Scientist: The target is ADP-ribosylation factor-like protein 6. Every structure and every effect on binding discussed here comes from a structure prediction model, not from a laboratory test.

Target sequence: MGIFKRLFGLFYKRRTKVKILAVGLDNSGKTTLLKKLRPKKADLSTVPTVGYEFESFSKNGVAFDCVDMSGQSKYRNLWEHYFTDTDGVIFVVDATDKLRFVVVREELETMLSHQEFSRRKIPLLFFANKMDLHDAVTPNELLATLQLDDLAHPWRIFASNALRGEGLEEGVGWLVDAIAEHKTTAK

Starting binder sequence: SERERIRRRIEELMEEARERNFERNRSILEMAARSDNPEKYMKEYRQTMKRFERLMAKLEEMLRAA

Here is the predicted structure of the unmutated complex.
């Protein structure tokens, strides 16, 4: 059975409300990735507002919010609201945009410096996106560039092609399990 | 020409970083003005400036190497 049934069934069975924040710079593919994760009958009436062009959906107590990292600095007041309740993060990176990696690393460090993230050690899922393109760096190259080995958070990185939905089931499956474990140990 | 394209792209990244830093700092100072504990936000402001300066130095190195 697909990851969408696994994602919603697990949290519904546990009667656990979960909030997942999807972040990335513009043109990373984060919005496309969220559209591939969205179930057909998602409840779109739950729409938290952060940044500009974002998509939100929810189903059975699981909410997804897409936030543009470029807007993180512009709407700081609203971002603290989102960070307080987040149980997991999907961080989407355009793996072909090598010159921008230093900016991606700086934004990652800024996000992690927020007290709500540093205190709770929530799981972080990274997608090295656009892996179908010949210029894309590998997930291993990207993890080295972003220095993910230094993170105190649980983390994993996966290759993805959001346009075709490739890699998403494996990555989100890891994140669902990590969130479930984090909630049981955090009491 | 490829060198020029890369340099122009790096200059665009530097401009984007300046804009992001300006907006971020404005937001932090607004929070400080509304807070009972403004020093929390002033610490954040100083850390943000340090990260910004480090990023700009890296981009300048990339520009010189291009």
């Amino acid at each position: 059975m697909g990851i969408f049934k696994r994602l919603f069934g697990l949290f519904y069975k546990r009667r656990t409300k979960v909030k997942i924040l999807a972040v990335g710079l513009d043109n990373s593919g984060k919005t496309t990735l969220l559209k591939k994760l969205r179930p057909k009958k998602a409840d779109l009436s739950t729409v938290p507002t952060v940044g500009y062009e974002f998509e939100s959906f929810s189903k059975n107590g699981v909410a997804f919010d897409c936030v543009d990292m470029s807007g993180q600095s512009k709407y700081r007041n609203l971002w603290e609201h989102y960070f307080t309740d987040t149980d997991g993060v999907i961080f989407v990176v355009d793996a072909t945009d090598k010159l921008r990696f230093v900016v991606v690393r700086e934004e990652l460090e800024t996000m992690l410096s927020h007290q709500e993230f540093s205190r709770r050690k929530i799981p972080l899922l990274f997608f090295a996106n656009k892996m179908d393109l010949h210029d894309a760096v590998t997930p291993n190259e990207l993890l080295a560039t972003l220095q993910l080995d230094d993170l105190a958070h649980p983390w994993r990185i996966f290759a993805s092609n959001a346009l075709r939905g490739e890699g998403l089931e494996e990555g989100v499956g890891w994140l669902v399990d990590a969130i479930a474990e984090h909630k049981t140990t955090a009491k | 020409s490829e060198r020029e394209r890369i340099r122009r792209r790096i200059e665009e990244l530097m401009e984007e970083a300046r804009e992001r830093n300006f907006e971020r700092n404005r937001s932090i100072l607004e929070m400080a003005a509304r807070s009972d504990n403004p020093e929390k936000y002033m610490k954040e402001y100083r850390q943000t400036m340090k990260r910004f300066e480090r990023l700009m130095a890296k981009l300048e190195e990339m520009l010189r190497a291009a």

Verdict on I6F, L13I and R24K, made together in the starting design?

Colleague: Detrimental, by prediction, so the starting design remains the incumbent. All three positions are in the binder's helix 1. Phe6 still rests on the target's Leu99, and Ile13 still touches the target's Leu99 and Arg100, as the original residues do. The visible loss is at 24. Arg24 forms salt bridges with the target's Glu106 and Glu107 and lies against its Ser73 and Thr110; Lys24 keeps only Glu107 and Ser73. Lysine has the same charge but fewer hydrogen-bonding groups, which may be why it holds less of this acidic patch. The edits come together, so the blame can't be assigned.

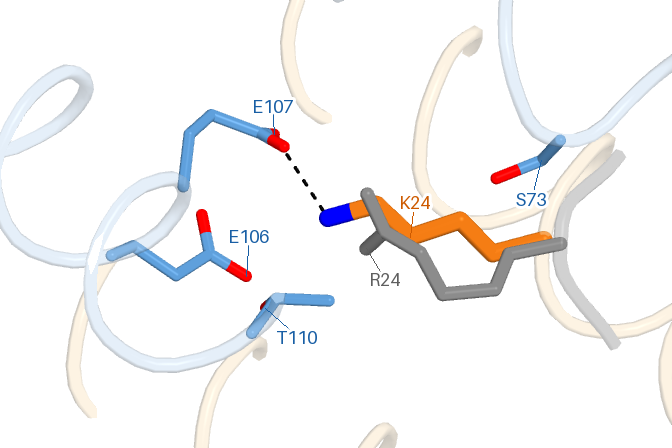
Close-up of R24K, with the old side chain in gray, the new one in orange and the target's Ser73, Glu106, Glu107 and Thr110 in blue. Dashes in these pictures mark polar contacts in a single prediction; only those that persist from model to model count as bonds in the text.

Scientist: Is the combination of I6A, R9E and E30R, also in helix 1, a neutral change as far as binding goes?

Colleague: No, it's detrimental, and the predicted drop is large. The incumbent stays. In it, Ile6 sits on the target's Leu99, while Arg9 pairs with the target's Asp97, touches Leu99 and lies uncomfortably close to the like-charged Arg100. Glu30 has no steady contact with the target. The model can't place this variant reliably against the target, so there are no new contacts to read. A likely contributor is R9E, which puts a negative charge where the partner, Asp97, is already negative.

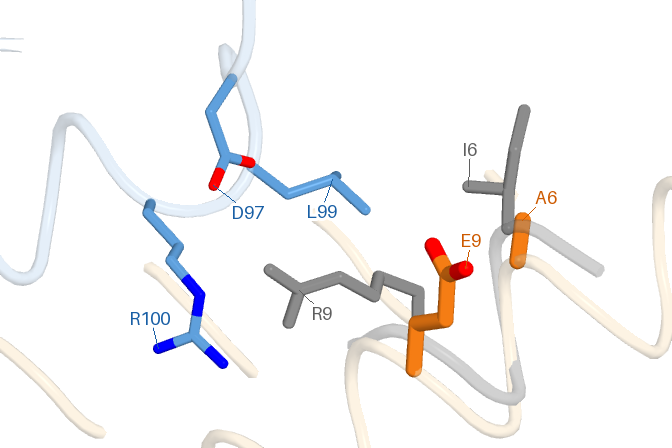
Close-up of R9E and I6A, with the target's Asp97, Leu99 and Arg100.

Scientist: A basic question, but what does pairing R20Q with K58Y do to affinity for the target?

Colleague: Reduces it, heavily, according to the prediction, so neither edit is kept. Arg20, in helix 1, makes a salt bridge with the target's Glu107. Lys58, in helix 2, sits near the target's Arg105, where two positive charges should repel. The variant has no dependable predicted placement. Glutamine is uncharged and can't replace the salt bridge to Glu107, which may account for part of the loss. K58Y removes an unfavorable charge, yet whatever that offers doesn't rescue the pair.

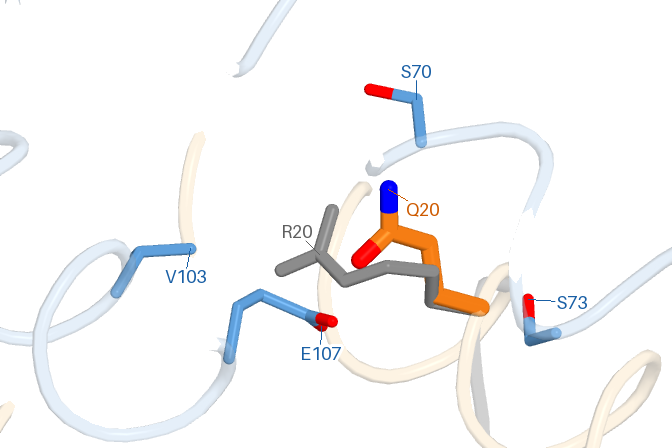
Close-up of R20Q, the variant laid onto the earlier design's pose, with the target's Ser70, Ser73, Val103 and Glu107.

Scientist: Verdict on R9Y with Q47G?

Colleague: Beneficial, by prediction. Both edits are carried forward, and this variant becomes the incumbent. In helix 1, Arg9 had its salt bridge to the target's Asp97 but also sat close to Arg100. Tyr9 swaps the salt bridge for a hydrogen bond to Asp97 and still packs against Asp97 and Leu99. Tyrosine can hydrogen-bond without carrying a positive charge towards Arg100, which may be the advantage. Position 47, in helix 2, has no steady target contact before or after. Elsewhere, Lys58 now lies against the target's Val102. The two edits weren't separated, so Tyr9 is the likelier source of the gain, not a proven one.

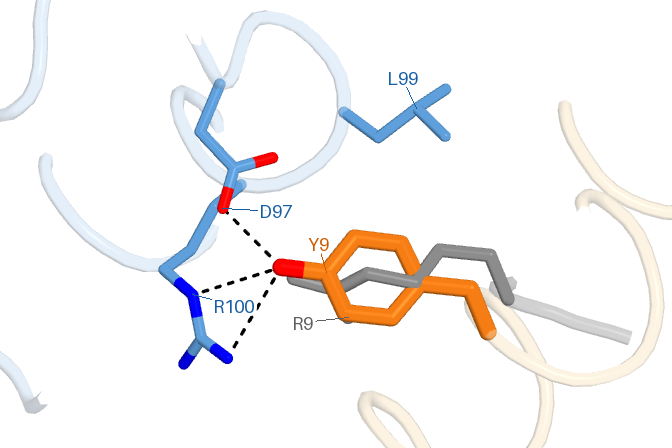
Close-up of R9Y, with the target's Asp97, Leu99 and Arg100.

Scientist: Now from the design with Tyr9 and Gly47. Is adding A57S, K58L and M62Q, all in helix 2, neutral for binding?

Colleague: No, it's beneficial, again as a prediction, and all three edits join the incumbent. Leu58 rests on the target's Val102, as Lys58 did. Met62 touched the target's Leu99 and Val102; Gln62 gives up Val102 but stays on Leu99 and its side chain hydrogen-bonds to that residue's backbone. Ser57, like Ala57, has no steady contact. Further off, the binder's Ile10 gains Leu99 and Met31 gains Arg76, though Arg54 now has the like-charged Arg105 nearby. Nonpolar leucine plausibly suits nonpolar Val102 better than charged lysine does, but the contacts can't divide the credit among the edits.

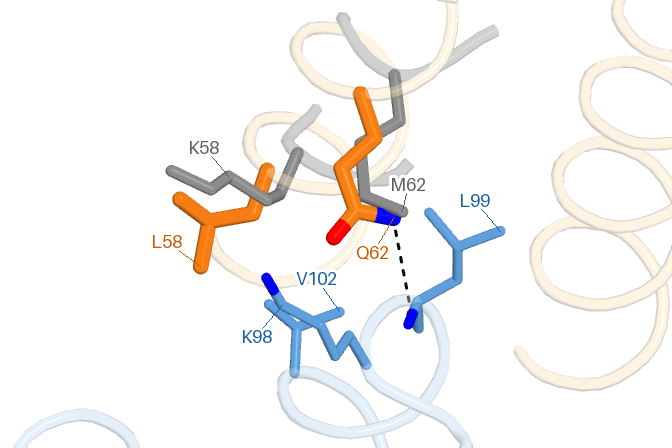
Close-up of M62Q and K58L, with the target's Lys98, Leu99 and Val102.

Scientist: What do Y41A and R51N, both in helix 2, do to affinity for the target?

Colleague: They reduce it, with a large predicted loss, and the incumbent holds. Tyr41 makes only slight contact with the target's Arg76, and Ala41 makes none. Arg51 lies along the target's Glu109; Asn51 just grazes Glu106, Glu109 and Thr110. Contacts also vanish in helix 1: Arg20 with Ser70, Arg24 with Ser73 and Met31 with Arg76. Asparagine is shorter and uncharged, so it is probably a poorer neighbor for the target's glutamates. Y41A may add to the damage.

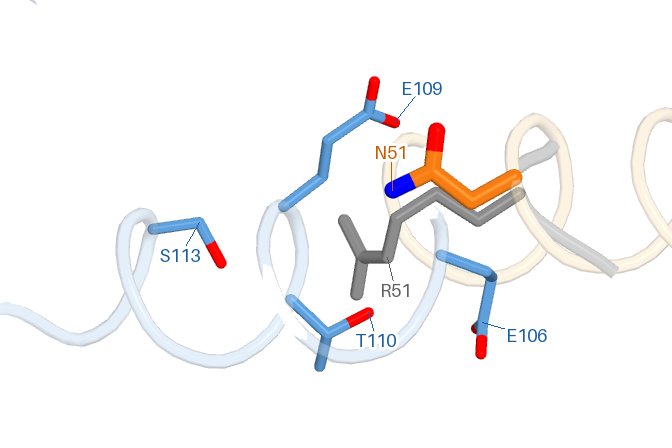
Close-up of R51N, with the target's Glu106, Glu109, Thr110 and Ser113.

Scientist: Verdict on S27A, R51K and R54E?

Colleague: Detrimental, and strongly so in the predictions. The incumbent is unchanged. Ser27, in helix 1, only brushes the target's Arg76. In helix 2, Arg51 lies against the target's Glu109, and Arg54 forms a salt bridge with that same glutamate, despite having Arg105 close by. With the variant, the model settles on no trustworthy arrangement. R54E is the most drastic change, since it sets a negative charge opposite Glu109, and repulsion there would be expected to hurt. R51K keeps the positive charge, but its own effect is hidden in the group.

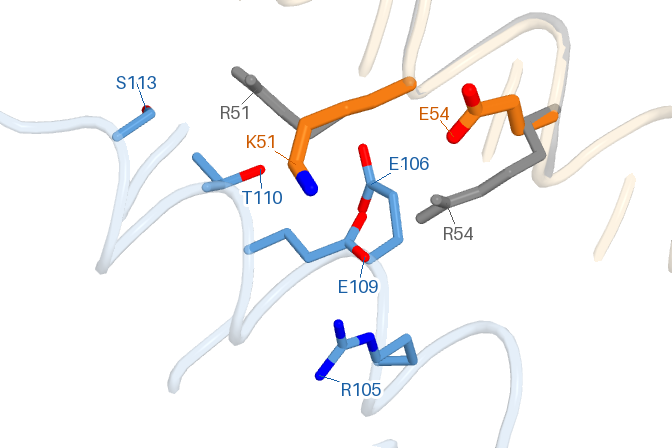
Close-up of R51K and R54E, the variant laid onto the earlier design's pose, with the target's Arg105, Glu106, Glu109, Thr110 and Ser113.

Scientist: Then is the milder R54K, together with D36G, a neutral change?

Colleague: No, it's detrimental, with another large predicted fall, so Arg54 and Asp36 both stay. Asp36 is in the loop between the helices and has no steady contact with the target. Arg54 has its salt bridge with the target's Glu109. Lysine could in principle form one too, yet the variant loses any confident placement. The contacts don't explain so large a drop, and they can't say whether the loop edit or the helix 2 edit is responsible.

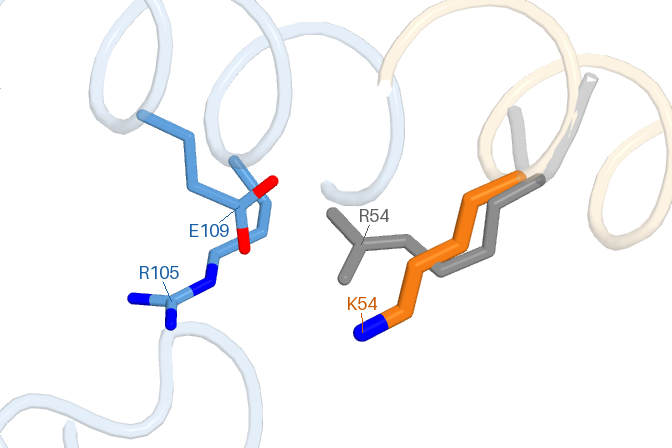
Close-up of R54K, the variant laid onto the earlier design's pose, with the target's Arg105 and Glu109.

Scientist: Back to position 24 in helix 1. What does R24Q, made with Y41W in helix 2, do to affinity?

Colleague: Reduces it, and the predicted loss is large. The incumbent keeps Arg24 and Tyr41. Arg24's salt bridges to the target's Glu106 and Glu107 disappear, and Gln24 only skims Ser73, Arg76 and Thr110. Trp41 touches Arg76 as lightly as Tyr41 did. Three other contacts go as well: Met31 with Arg76, Arg51 with Glu109 and Gln62 with Leu99. Glutamine has no charge to offer two glutamates, which is the likeliest reason, though Y41W can't be cleared.

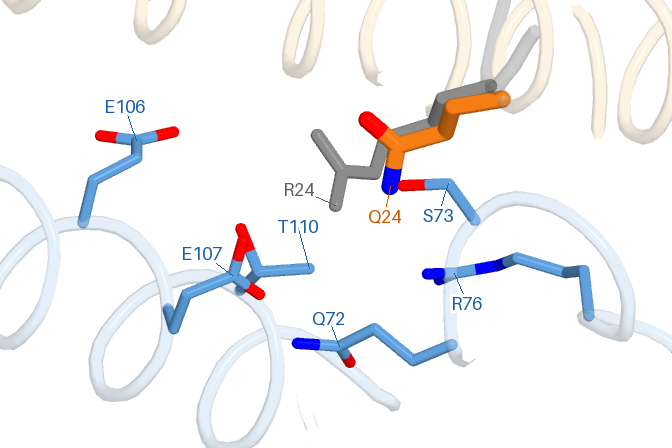
Close-up of R24Q, with the target's Gln72, Ser73, Arg76, Glu106, Glu107 and Thr110.

Scientist: Verdict on I10V in helix 1 plus L59Q in helix 2?

Colleague: Detrimental, by a wide predicted margin, and neither is adopted. Ile10 sits on the target's Leu99 and Leu59 on its Val102, both nonpolar pairings. The variant's position on the target can't be predicted with confidence. L59Q puts a polar side chain against nonpolar Val102, a probable mismatch. I10V is a gentler trim that stays nonpolar, but its share is unknown.

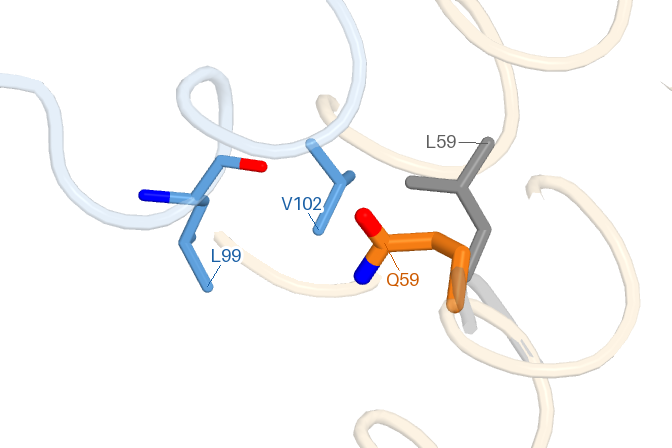
Close-up of L59Q, the variant laid onto the earlier design's pose, with the target's Leu99 and Val102.

Scientist: Are E23N, L55M and L58P together neutral as far as binding goes?

Colleague: No, they're detrimental, with a large predicted loss, and the incumbent stands. In helix 1, Glu23 lies against the target's Lys74, while Asn23 moves to Ser73. In helix 2, Met55 keeps all of Leu55's neighbors, Val102, Val103 and Glu106, and Pro58 still touches Val102. Arg20 even gains Ser73. Against that, Met31 loses Arg76 and Gln62 loses its hydrogen bond to the backbone of Leu99. Proline tends to disrupt helices, so L58P may disturb helix 2 even though its own contact survives.

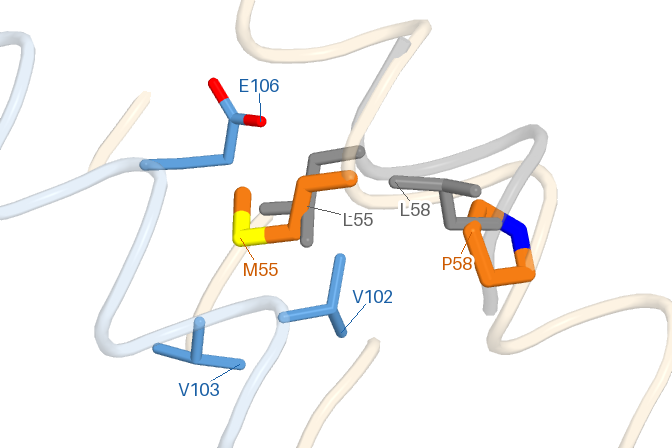
Close-up of L55M and L58P, with the target's Val102, Val103 and Glu106.

Scientist: What do L13E and R24A, both in helix 1, do to affinity for the target?

Colleague: They lower it greatly, the model predicts, so Leu13 and Arg24 remain. Leu13 packs against the target's Leu99 and Arg100, and Arg24 holds Glu106 and Glu107 through salt bridges. No reliable pose comes out for the variant. Alanine is small and uncharged, so it can't replace arginine's hold on the two glutamates, a plausible cause. L13E also changes a nonpolar contact into a charged one, and the two effects aren't separated.

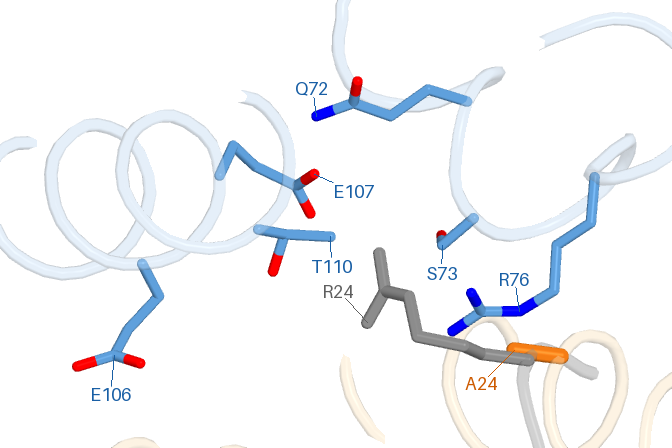
Close-up of R24A, with the target's Gln72, Ser73, Arg76, Glu106, Glu107 and Thr110.

Scientist: Verdict on L59I and Q62S in helix 2?

Colleague: Detrimental, with a steep predicted decline, and the incumbent doesn't change. Leu59 rests on the target's Val102; Gln62 packs on Leu99 and hydrogen-bonds to its backbone. The variant gives the model no placement it trusts. Serine is polar too, but shorter than glutamine, so it may not reach Leu99 as well. Isoleucine is as nonpolar as leucine, so the contacts give no clear reason for L59I to hurt, if it does.

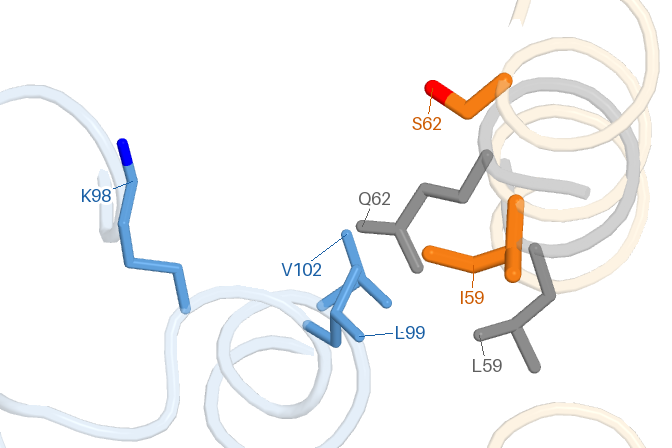
Close-up of Q62S and L59I, the variant laid onto the earlier design's pose, with the target's Lys98, Leu99 and Val102.

Scientist: Is the helix 2 trio E44R, L55F and L58G neutral for binding?

Colleague: No, it's detrimental, and the predicted damage is large. All three edits are dropped. Glu44 forms a salt bridge with the target's Arg76, Leu55 packs among Val102, Val103 and Glu106, and Leu58 covers Val102. None of this can be traced in the variant, whose pose is uncertain. E44R sets positive against positive at Arg76, a likely source of repulsion. L58G also strips away a nonpolar side chain, so the blame may be shared.

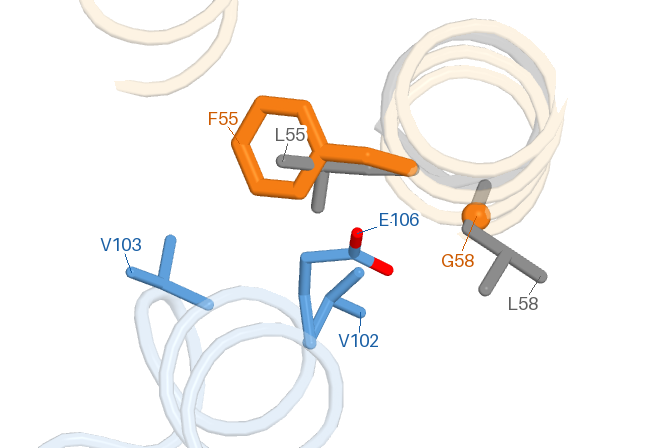
Close-up of L55F and L58G, with the target's Val102, Val103 and Glu106.

Scientist: What happens to affinity with Y9W in helix 1 and Q62T in helix 2?

Colleague: It falls, and far, in the prediction, so Tyr9 and Gln62 stay. Tyr9 hydrogen-bonds to the target's Asp97 and packs on Leu99, the same residue whose backbone Gln62 holds. The variant has no pose firm enough to interpret. Tryptophan is aromatic like tyrosine but bulkier, and may fit less well beside Asp97. Threonine is shorter than glutamine, so either edit could be at fault.

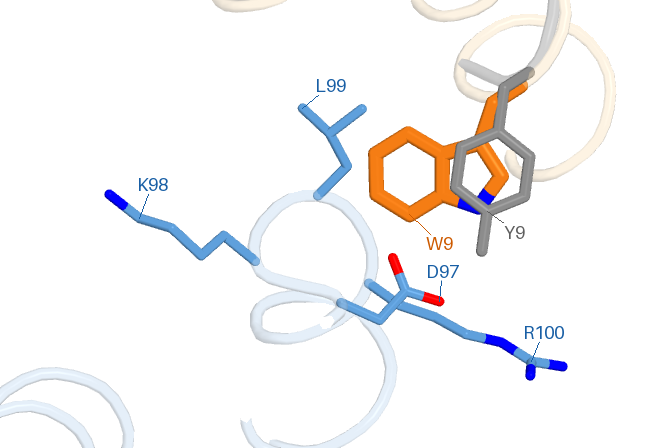
Close-up of Y9W, the variant laid onto the earlier design's pose, with the target's Asp97, Lys98, Leu99 and Arg100.

Scientist: Verdict on E16D in helix 1 with L55I in helix 2?

Colleague: Detrimental, by a large predicted margin, and the incumbent keeps its place. Glu16 has only a light touch on the target's Arg100, and the shorter Asp16 has none. Leu55 loses more: Ile55 still meets Glu106 but no longer Val102 or Val103. Met31 also lets go of Arg76. Isoleucine is equally nonpolar but differently shaped, which may explain the poorer cover over the valines.

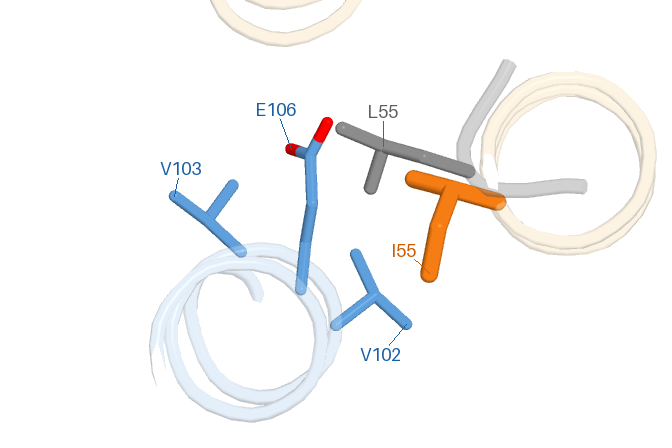
Close-up of L55I, with the target's Val102, Val103 and Glu106.

Scientist: With all of these compared, which design is the overall best?

Colleague: The one carrying R9Y, Q47G, A57S, K58L and M62Q. It is predicted to bind far better than the starting design, and its modelled interface is confident.

Final binder sequence: SERERIRRYIEELMEEARERNFERNRSILEMAARSDNPEKYMKEYRGTMKRFERLMSLLEEQLRAA

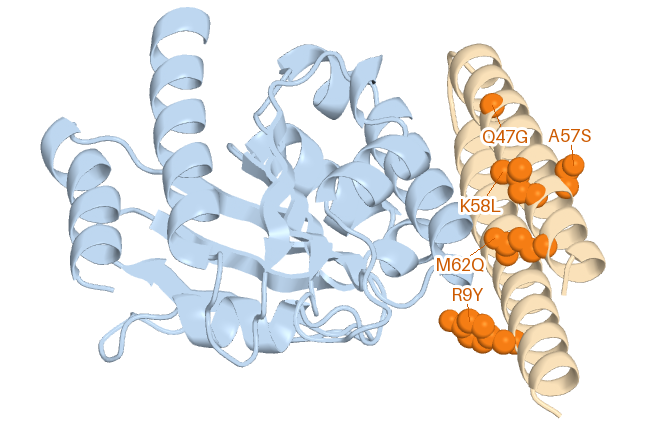
The whole final complex, with the target in pale blue, the binder in pale orange and the side chains that differ from the start as orange spheres.

Scientist: So what does this target want from a binder?

Colleague: The predictions favor two helices that match a mixed surface.

Against the target's Leu99, Val102 and Val103, they favor nonpolar side chains: Ile10 and Leu13 from helix 1, Leu55, Leu58 and Leu59 from helix 2. Shape may matter as well as polarity, since variants with valine at 10, or with methionine, phenylalanine or isoleucine at 55, all do worse. Avoid polar or charged replacements here, and proline or glycine at 58.

Against the acidic stretch of Glu106, Glu107 and Glu109, they favor arginine at 20, 24, 51 and 54. Position 24 has the broadest support: lysine, glutamine and alanine each appear in a losing variant. Lysine in place of arginine is no safe swap at 51 or 54 either. Opposite the target's Arg76, keep the negative charge of Glu44.

At the edge, Tyr9 suits Asp97 and Leu99, and Gln62 suits the backbone of Leu99. Glutamate or tryptophan at 9, and serine or threonine at 62, accompany large predicted losses.

One doubt covers all of this: every edit was tried in company, so these are patterns across variants, not proof for any single residue.